The starting design is a nanobody (VHH) that finds no well-defined position on its target, a bacterial dihydrofolate reductase. All structures here are computer models, and every effect on binding is predicted from those modelled interfaces rather than measured.

Target sequence: MSGVGTGKVVVNRAMSLDGFIAGPDHAMGWIAEHLTADVFPEVMAATGAMLVGRGTYEVAKRMSADDTGYDGGPQFVLTHEPPAEPDPTVTFLTCGIEEAVATARAAAGGKDLEVLGADVAAQCLRHGLVDEVLVYVLPVLLGDGVRFSPPGLGRVDLEPIGNTRSGAVTMLRFRVRKQARPAH

Starting nanobody: EVQLVESGGGVVQPGGSLRLSCAASGFTIRNYPVYWYRQAAGIERELIASIIDEDNIKYVKSVKGRFTISRDNSENTMYLQMNSLRAEDTGLYYCATLRISPDGEPFYQHWGQGTLVTVSS

The two are predicted to dock like this:
Amino acid sequence: MSGVGTGKVVVNRAMSLDGFIAGPDHAMGWIAEHLTADVFPEVMAATGAMLVGRGTYEVAKRMSADDTGYDGGPQFVLTHEPPAEPDPTVTFLTCGIEEAVATARAAAGGKDLEVLGADVAAQCLRHGLVDEVLVYVLPVLLGDGVRFSPPGLGRVDLEPIGNTRSGAVTMLRFRVRKQARPAH
Amino acid sequence: EVQLVESGGGVVQPGGSLRLSCAASGFTIRNYPVYWYRQAAGIERELIASIIDEDNIKYVKSVKGRFTISRDNSENTMYLQMNSLRAEDTGLYYCATLRISPDGEPFYQHWGQGTLVTVSS
């Protein structure tokens, strides 16, 4: 099986300096103002598959009905209720997060798996499935919105493995240290 | 398949003008931020102009007042009108787009192949 043991599971997010990944009501204009197309070529080249949440999938389809937005490899959508109408550009998964990550990672062809969507990323973090976190810190204090770290995640220790700057964007890369699930 | 194809580059005298075009296929440019970059030999690619949305158009200082970015949504094409060209404007000009997920995660960036602009006396 290609890709087993070589590619990483990566969460990458644009983030305000004060820790938000979206504004109130999921406003995104502030990201587009600062996050430019020249930031991502290494990430795009390293990515071989995507695993996204149902909400992320639905918004992408409303924005571009003819195109799901990703064409660099297989895209998987994790949902309990796949739509009745098929979408040949994605594969719907109804399994648990561990099986979903294993499936999507195997399809990545030895490259990385990108995990998109706050809930899917939170599940991956809670289950110890994330290898690296990449944040693009934007020069904005939002004051309110959707937090990068999901409620109830607890402490996750990170090892810094890189930092670079592109214009006004500071890019920070971390390896996720292995942790036991929180005791109950 | 998403593609961006630049055209309109060429050789021009200082003080002259060129209009670059970027034809998009496989997606609708109205829905995404679009950018022009340039790259001179031996230098990193430089963002020079962007349309974030209809009310949010930006230029770097070195081109502001001389260059105009625009788009024609009916032709799925964006343009860069370059006036008062200078020798330092010489370079390879690229258009690009950035598709941003609802969660603020960039999915994709797409680049054209570039079109060469040479400003020489």
């Amino acid at each position: 099986m290609s890709g087993v043991g070589t590619g990483k599971v990566v969460v990458n997010r644009a983030m305000s300096l004060d820790g938000f990944i979206a504004g109130p009501d999921h406003a995104m204009g502030w990201i587009a103002e600062h996050l430019t197309a020249d930031v991502f070529p290494e990430v795009m080249a390293a990515t071989g598959a995507m695993l996204v949440g149902r909400g992320t999938y639905e918004v992408a389809k409303r924005m571009s009905a003819d195109d799901t937005g990703y064409d660099g490899g297989p895209q998987f959508v994790l949902t309990h209720e796949p739509p009745a109408e098929p979408d040949p550009t994605v594969t719907f998964l109804t399994c648990g997060i561990e099986e979903a990550v294993a499936t999507a990672r195997a399809a990545a062809g030895g490259k990385d798996l990108e995990v998109l969507g706050a809930d899917v990323a939170a599940q991956c973090l809670r289950h110890g499935l994330v290898d690296e976190v990449l944040v693009y810190v934007l020069p904005v204090l939002l004051g309110d919105g959707v937090r990068f770290s999901p409620p109830g995640l607890g402490r996750v220790d990170l090892e810094p493995i890189g930092n670079t700057r592109s214009g006004a964007v500071t890019m920070l890369r971390f390896r996720v240290r292995k942790q036991a699930r929180p005791a109950h | 398949e998403v593609q961006l194809v630049e055209s309109g580059g060429g050789v021009v005298q200082p003080g002259g003008s060129l209009r670059l075009s970027c034809a998009a296929s496989g997606f609708t440019i109205r829905n995404y931020p679009v950018y022009w970059y340039r790259q001179a030999a031996g230098i990193e690619r430089e963002l020079i102009a962007s349309i974030i949305d209809e009310d949010n158009i930006k230029y770097v200082k070195s081109v502001k007042g001389r260059f105009t970015i625009s788009r024609d949504n009916s032709e799925n094409t964006m343009y860069l009108q370059m006036n008062s060209l200078r020798a330092e404007d010489t370079g390879l000009y690229y258009c690009a787009t950035l598709r941003i997920s609802p969660d603020g995660e960039p999915f994709y960036q797409h680049w054209g192949q570039g079109t060469l602009v040479t400003v020489s006396s």

Residues are numbered sequentially along each chain, not by an antibody scheme. Each round edits the incumbent, the best nanobody so far.

Round 1, F107H in CDR3, leaves predicted binding about the same. The nanobody cannot be placed reliably with either the phenyl ring or the more polar imidazole, and the start remains the incumbent.

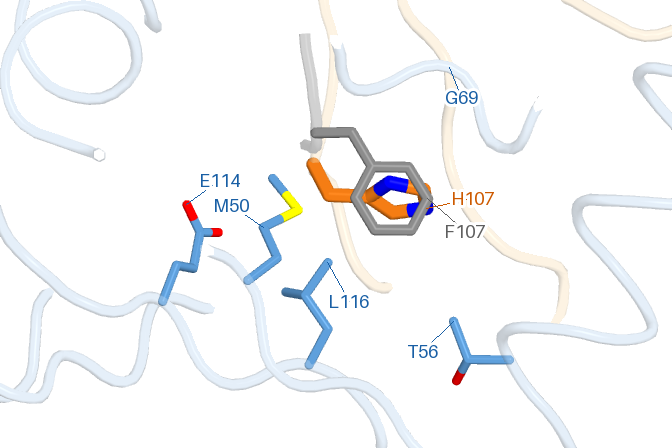
F107H near target M50, G69 and L116, with the old side chain gray, the new one orange and target residues blue. Each close-up shows one of several predicted models, with close polar atoms joined by dashes; a bond that most other predictions lack is treated as absent in the text.

In round 2, N56P in CDR2 is expected neither to help nor to hurt. Proline restricts the backbone, but the pose stays uncertain and the edit is dropped.

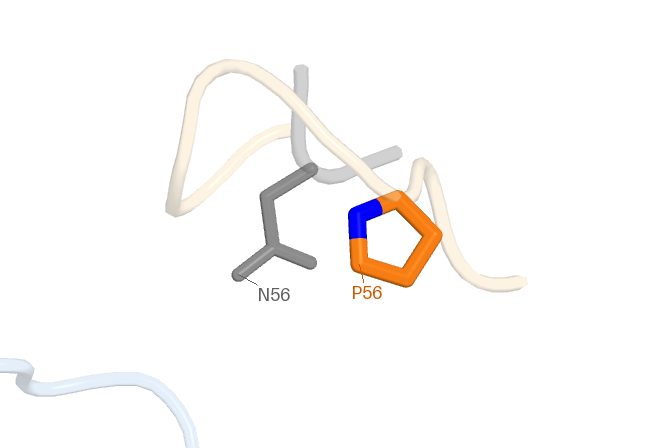
N56P, with the old binder laid onto the new pose and no target residue close enough to draw.

Round 3 tries Y108F in CDR3, and predicted binding is essentially unchanged. Without its hydroxyl, the ring rests against target M44, but this nonpolar contact brings no evident advantage and the start is retained.

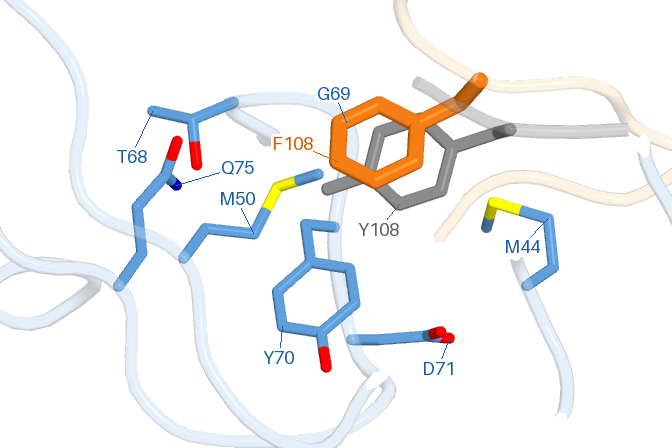
Y108F with target M44, G69, Y70 and D71.

Round 4, L98Q/D103Q in CDR3, is expected to reduce affinity. Neutral amides replace a hydrophobic and an acidic side chain. Neither version has a dependable pose, so contacts cannot explain the loss, and both edits are discarded.

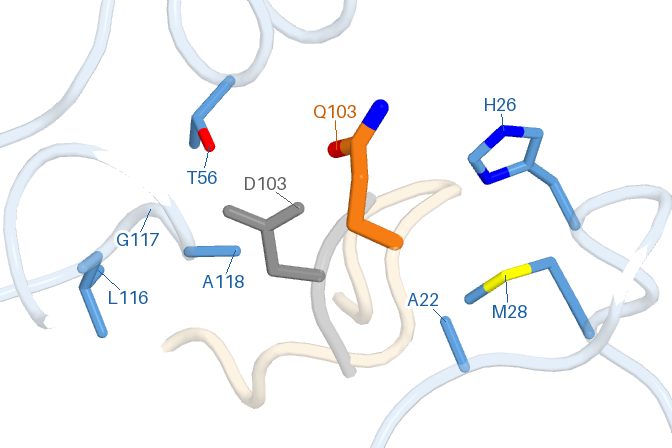
D103Q with target A22, H26, T56 and A118.

In round 5, Y108N is expected to enhance affinity. The nanobody now has a defined pose, in which its N108 hydrogen-bonds to the backbone of target G69 and D71 and lies against Y70. A short amide probably suits this loop's backbone better than a tyrosine or phenylalanine ring does. This variant becomes the incumbent.

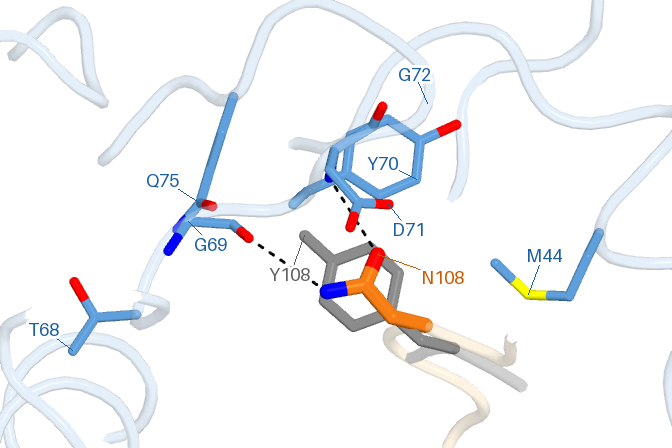
Y108N beside target G69, Y70 and D71.

Round 6 makes Q109Y in CDR3, and predicted binding is reduced. The glutamine touches target M44, whereas the tyrosine meets T36, A37 and F40 and bonds to the A37 backbone. Meanwhile binder Y35 trades its contacts with target L35, T36 and A37 for a bond to the A32 backbone. The new ring may be displacing a useful neighbor, and Q109 stays.

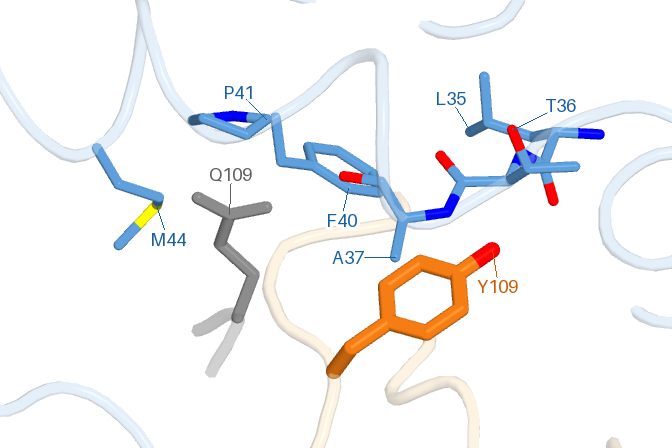
Q109Y with target T36, A37, F40 and M44.

Y35D in CDR1, the edit of round 7, is expected to hurt. The tyrosine bonds to the backbone of target L35 and covers T36 and A37; with aspartate, the pose becomes uncertain. A short, charged side chain presumably cannot supply the same reach and surface, so the tyrosine is kept.

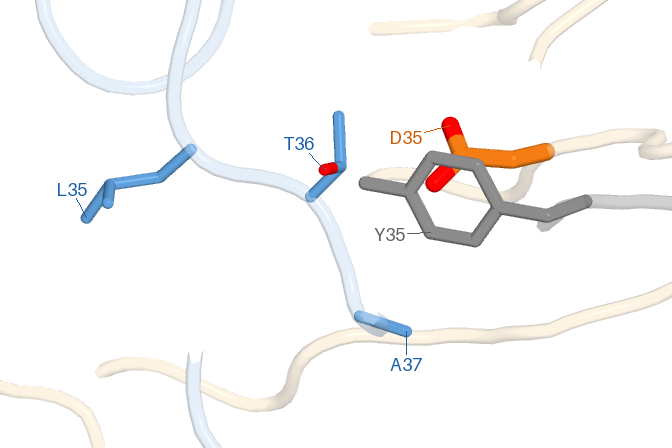
Y35D beside target L35, T36 and A37.

With P33W in CDR1, round 8 improves predicted binding. The proline has no consistent partner, while the tryptophan reaches A32 in a target helix. Binder N108 also shifts its packing from target Y70 to D71. The broad indole plausibly buries surface that proline leaves open, and the edit joins Y108N in the incumbent.

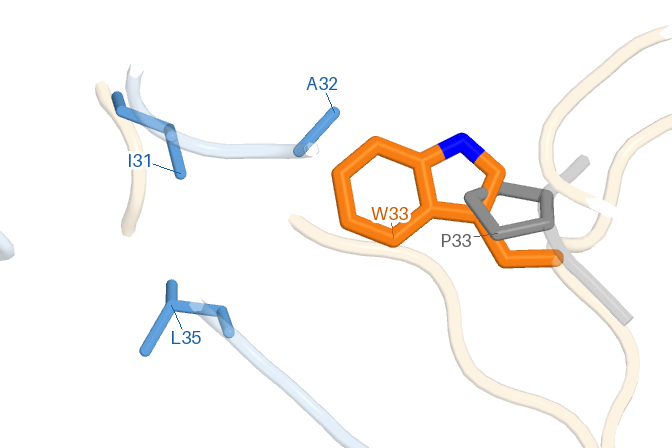
P33W with target I31, A32 and L35.

Round 9, R99Y/D103Y in CDR3, makes little difference to predicted binding. Binder R99 gives up a salt bridge and a hydrogen bond to target D67, and its replacement only grazes A60 and T68. Position 103 leaves target R13 and T56 for H26. New contacts from binder W33, P102 and F107 to target M28, M63 and L116, respectively, may offset these losses. Neither edit is adopted.

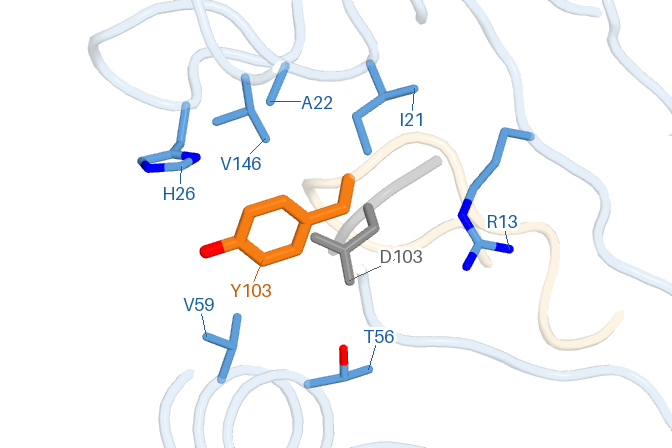
D103Y with target R13, H26 and T56.

In round 10, P106I in CDR3 is expected to reduce affinity. The proline sits against target N12, F40 and M44. Isoleucine keeps F40 and M44, reaches Y136 and bonds to N12 through its backbone, but binder R30 loses a salt bridge to target D66, and binder N108 its bond to target D71. Proline's rigid ring may hold the loop in a better shape, and it is retained.

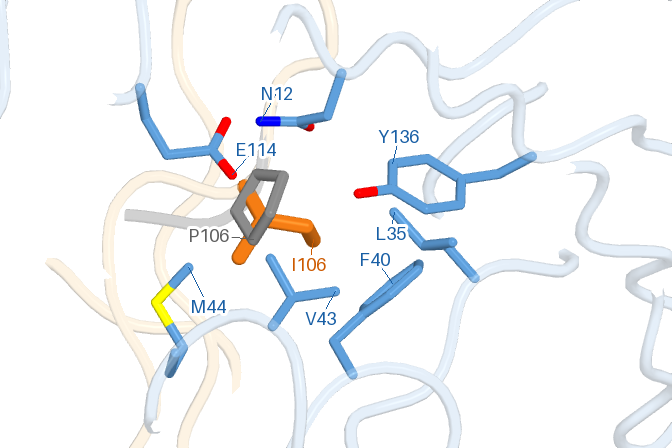
P106I among target N12, F40, M44 and Y136.

Round 11 introduces H110W in CDR3, and predicted binding is sharply reduced. Histidine hydrogen-bonds to target D71, whereas tryptophan merely leans on it. Binder R30, I100 and F107 also lose target D66, M28 and Y70, respectively. This acidic site appears to prefer a compact polar partner, so H110 stays.

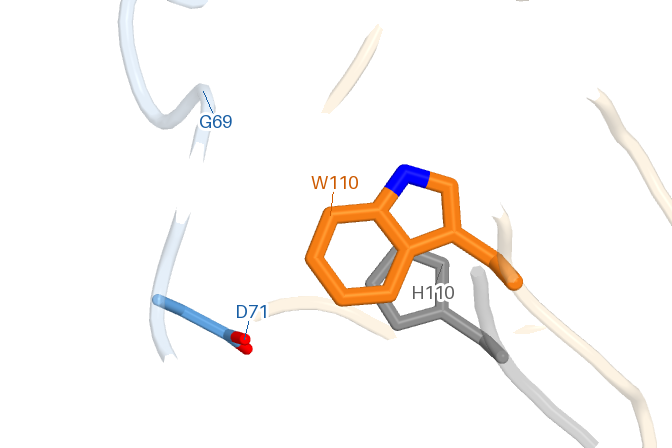
H110W beside target G69 and D71.

R99K/D103L, in round 12, is expected to enhance affinity. Lysine preserves the salt bridge to target D67, though not arginine's other contacts there. Leucine gives up the aspartate's bond to target T56, nestles among R13, I21, G117 and A118, and pairs backbone to backbone with A14. Binder W33 and P102 both gain target M28. Nonpolar packing at position 103 is a plausible cause, although neither edit is tested alone. Both enter the incumbent.

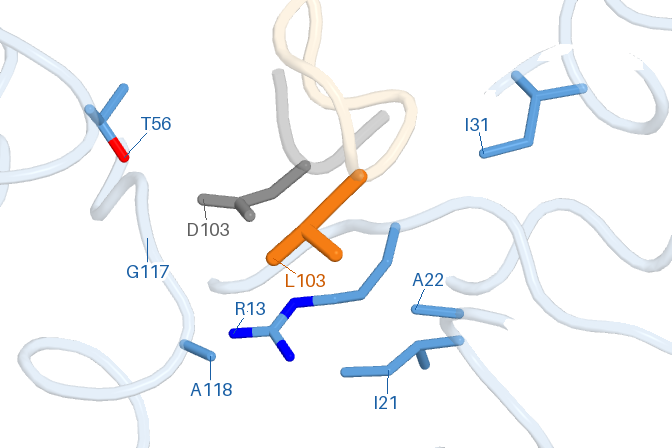
D103L among target R13, I21, G117 and A118.

Round 13, L98I/N108W, is expected to hurt badly. Isoleucine touches target A37 and F40 as leucine does. Tryptophan lies on target G69 and Y70 without the asparagine's hydrogen bonds, and binder L103 loses its hold on target R13 and A14. The missing bonds are a likely cause, but L98I may contribute, and the pair is rejected.

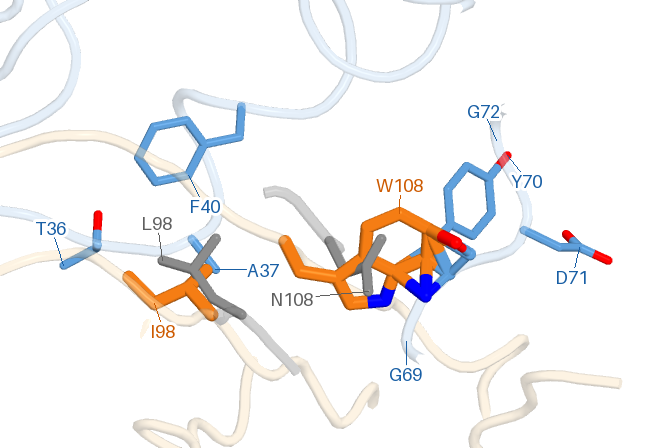
L98I/N108W with target A37, F40, G69 and Y70.

In round 14, I100V in CDR3 leaves predicted binding about level. Isoleucine rests on target M28 and F40, while the shorter valine only brushes M28 and L35. Binder L103 also loses its bond to target A14, suggesting that this bond is dispensable. The incumbent keeps I100.

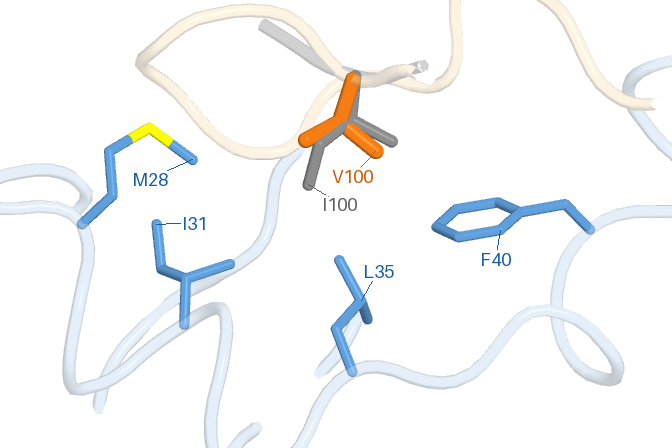
I100V with target M28, L35 and F40.

Round 15 tries I100N, and predicted binding is greatly reduced. Asparagine leaves target M28 and F40 and scarcely reaches M63, while binder W33 and P102 also come away from target M28. Since valine is tolerated, polarity seems a likelier problem than size. The edit is discarded.

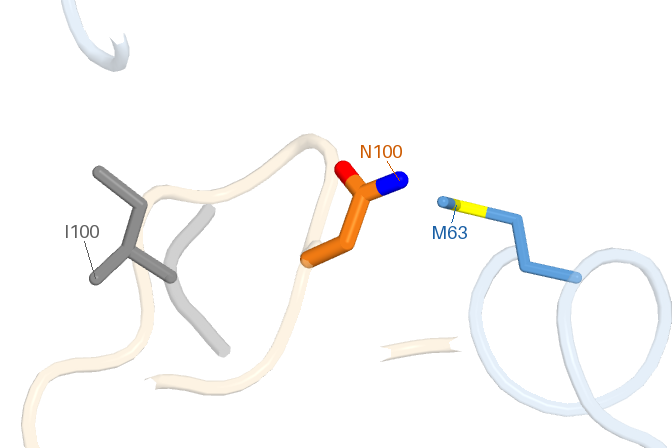
I100N near target M63, with the old binder laid onto the new pose.

F107V, in round 16, is expected to have little effect on affinity. Phenylalanine spans target M50, G69, Y70 and Q75, of which valine keeps only Y70. The ring's wider contacts apparently add little, but with no gain from the edit the incumbent stands.

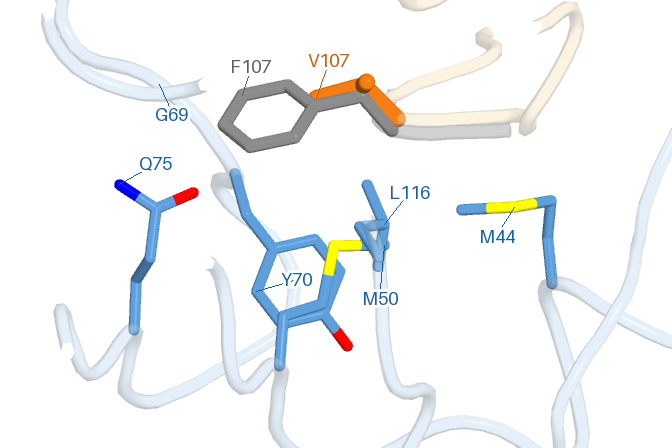
F107V with target M50, G69, Y70 and Q75.

Round 17, G104S/N108Y in CDR3, is expected to reduce affinity severely. Where glycine makes only glancing contacts, serine bonds to the backbone of target A14 and I21, but its binder neighbor L103 loses those same partners and R13. Tyrosine covers target G69 and Y70 without the asparagine's hydrogen bonds, echoing round 13. Either edit could be responsible, and neither is kept.

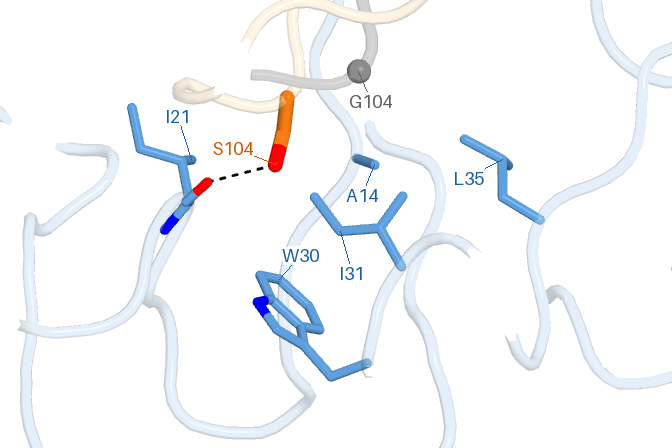
G104S with target A14, I21, W30 and I31.

With E105D/P106I in CDR3, round 18 reduces predicted binding. Aspartate preserves the glutamate's salt bridge to target R13, its contact with L116 and its bond to the G117 backbone. Isoleucine keeps target F40 but trades N12, M44 and E114 for Y136, and binder I100 loses target F40. Given round 10, P106I may account for the loss; the effect of E105D alone is unknown. Both are dropped.

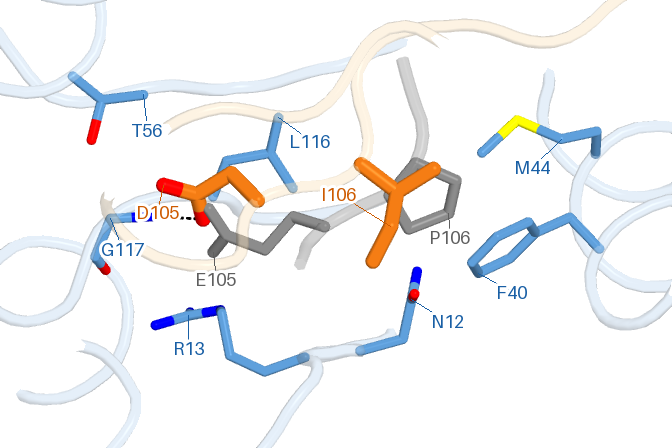
E105D/P106I with target N12, R13, F40, M44 and L116.

The best design is the incumbent from round 12, carrying P33W/R99K/D103L/Y108N. Its predicted binding is greatly improved over the start, and its interface is modelled with confidence.

Final nanobody: EVQLVESGGGVVQPGGSLRLSCAASGFTIRNYWVYWYRQAAGIERELIASIIDEDNIKYVKSVKGRFTISRDNSENTMYLQMNSLRAEDTGLYYCATLKISPLGEPFNQHWGQGTLVTVSS

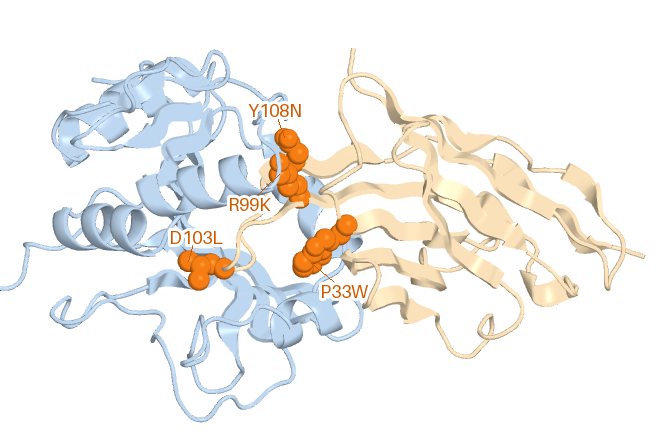
The final complex, with the target pale blue, the binder pale orange and the side chains that differ from the start as orange spheres.

Against this target, the predictions favor an interface carried mainly by CDR3, with polar side chains facing the target loop from D67 to D71. These are a small amide at binder position 108 for the loop's backbone, histidine at 110 for D71, and lysine at 99 for D67. Nonpolar side chains suit the target surface around M28, A32, A37 and F40: tryptophan at binder position 33, leucine at 98, isoleucine or valine at 100, and proline at 106. Leucine at 103, favored together with K99, fits beside target I21 and A118, while binder E105 pairs with target R13. Binder Y35 and Q109, with framework Y37 and W111, cover the target from T36 to P41, and position 107 tolerates a smaller hydrophobic residue.

The predictions disfavor aspartate at binder position 35, asparagine at 100, isoleucine at 106 and large aromatic rings at 108 to 110. They also argue against edits that gain contacts of their own at the cost of those their neighbors already make.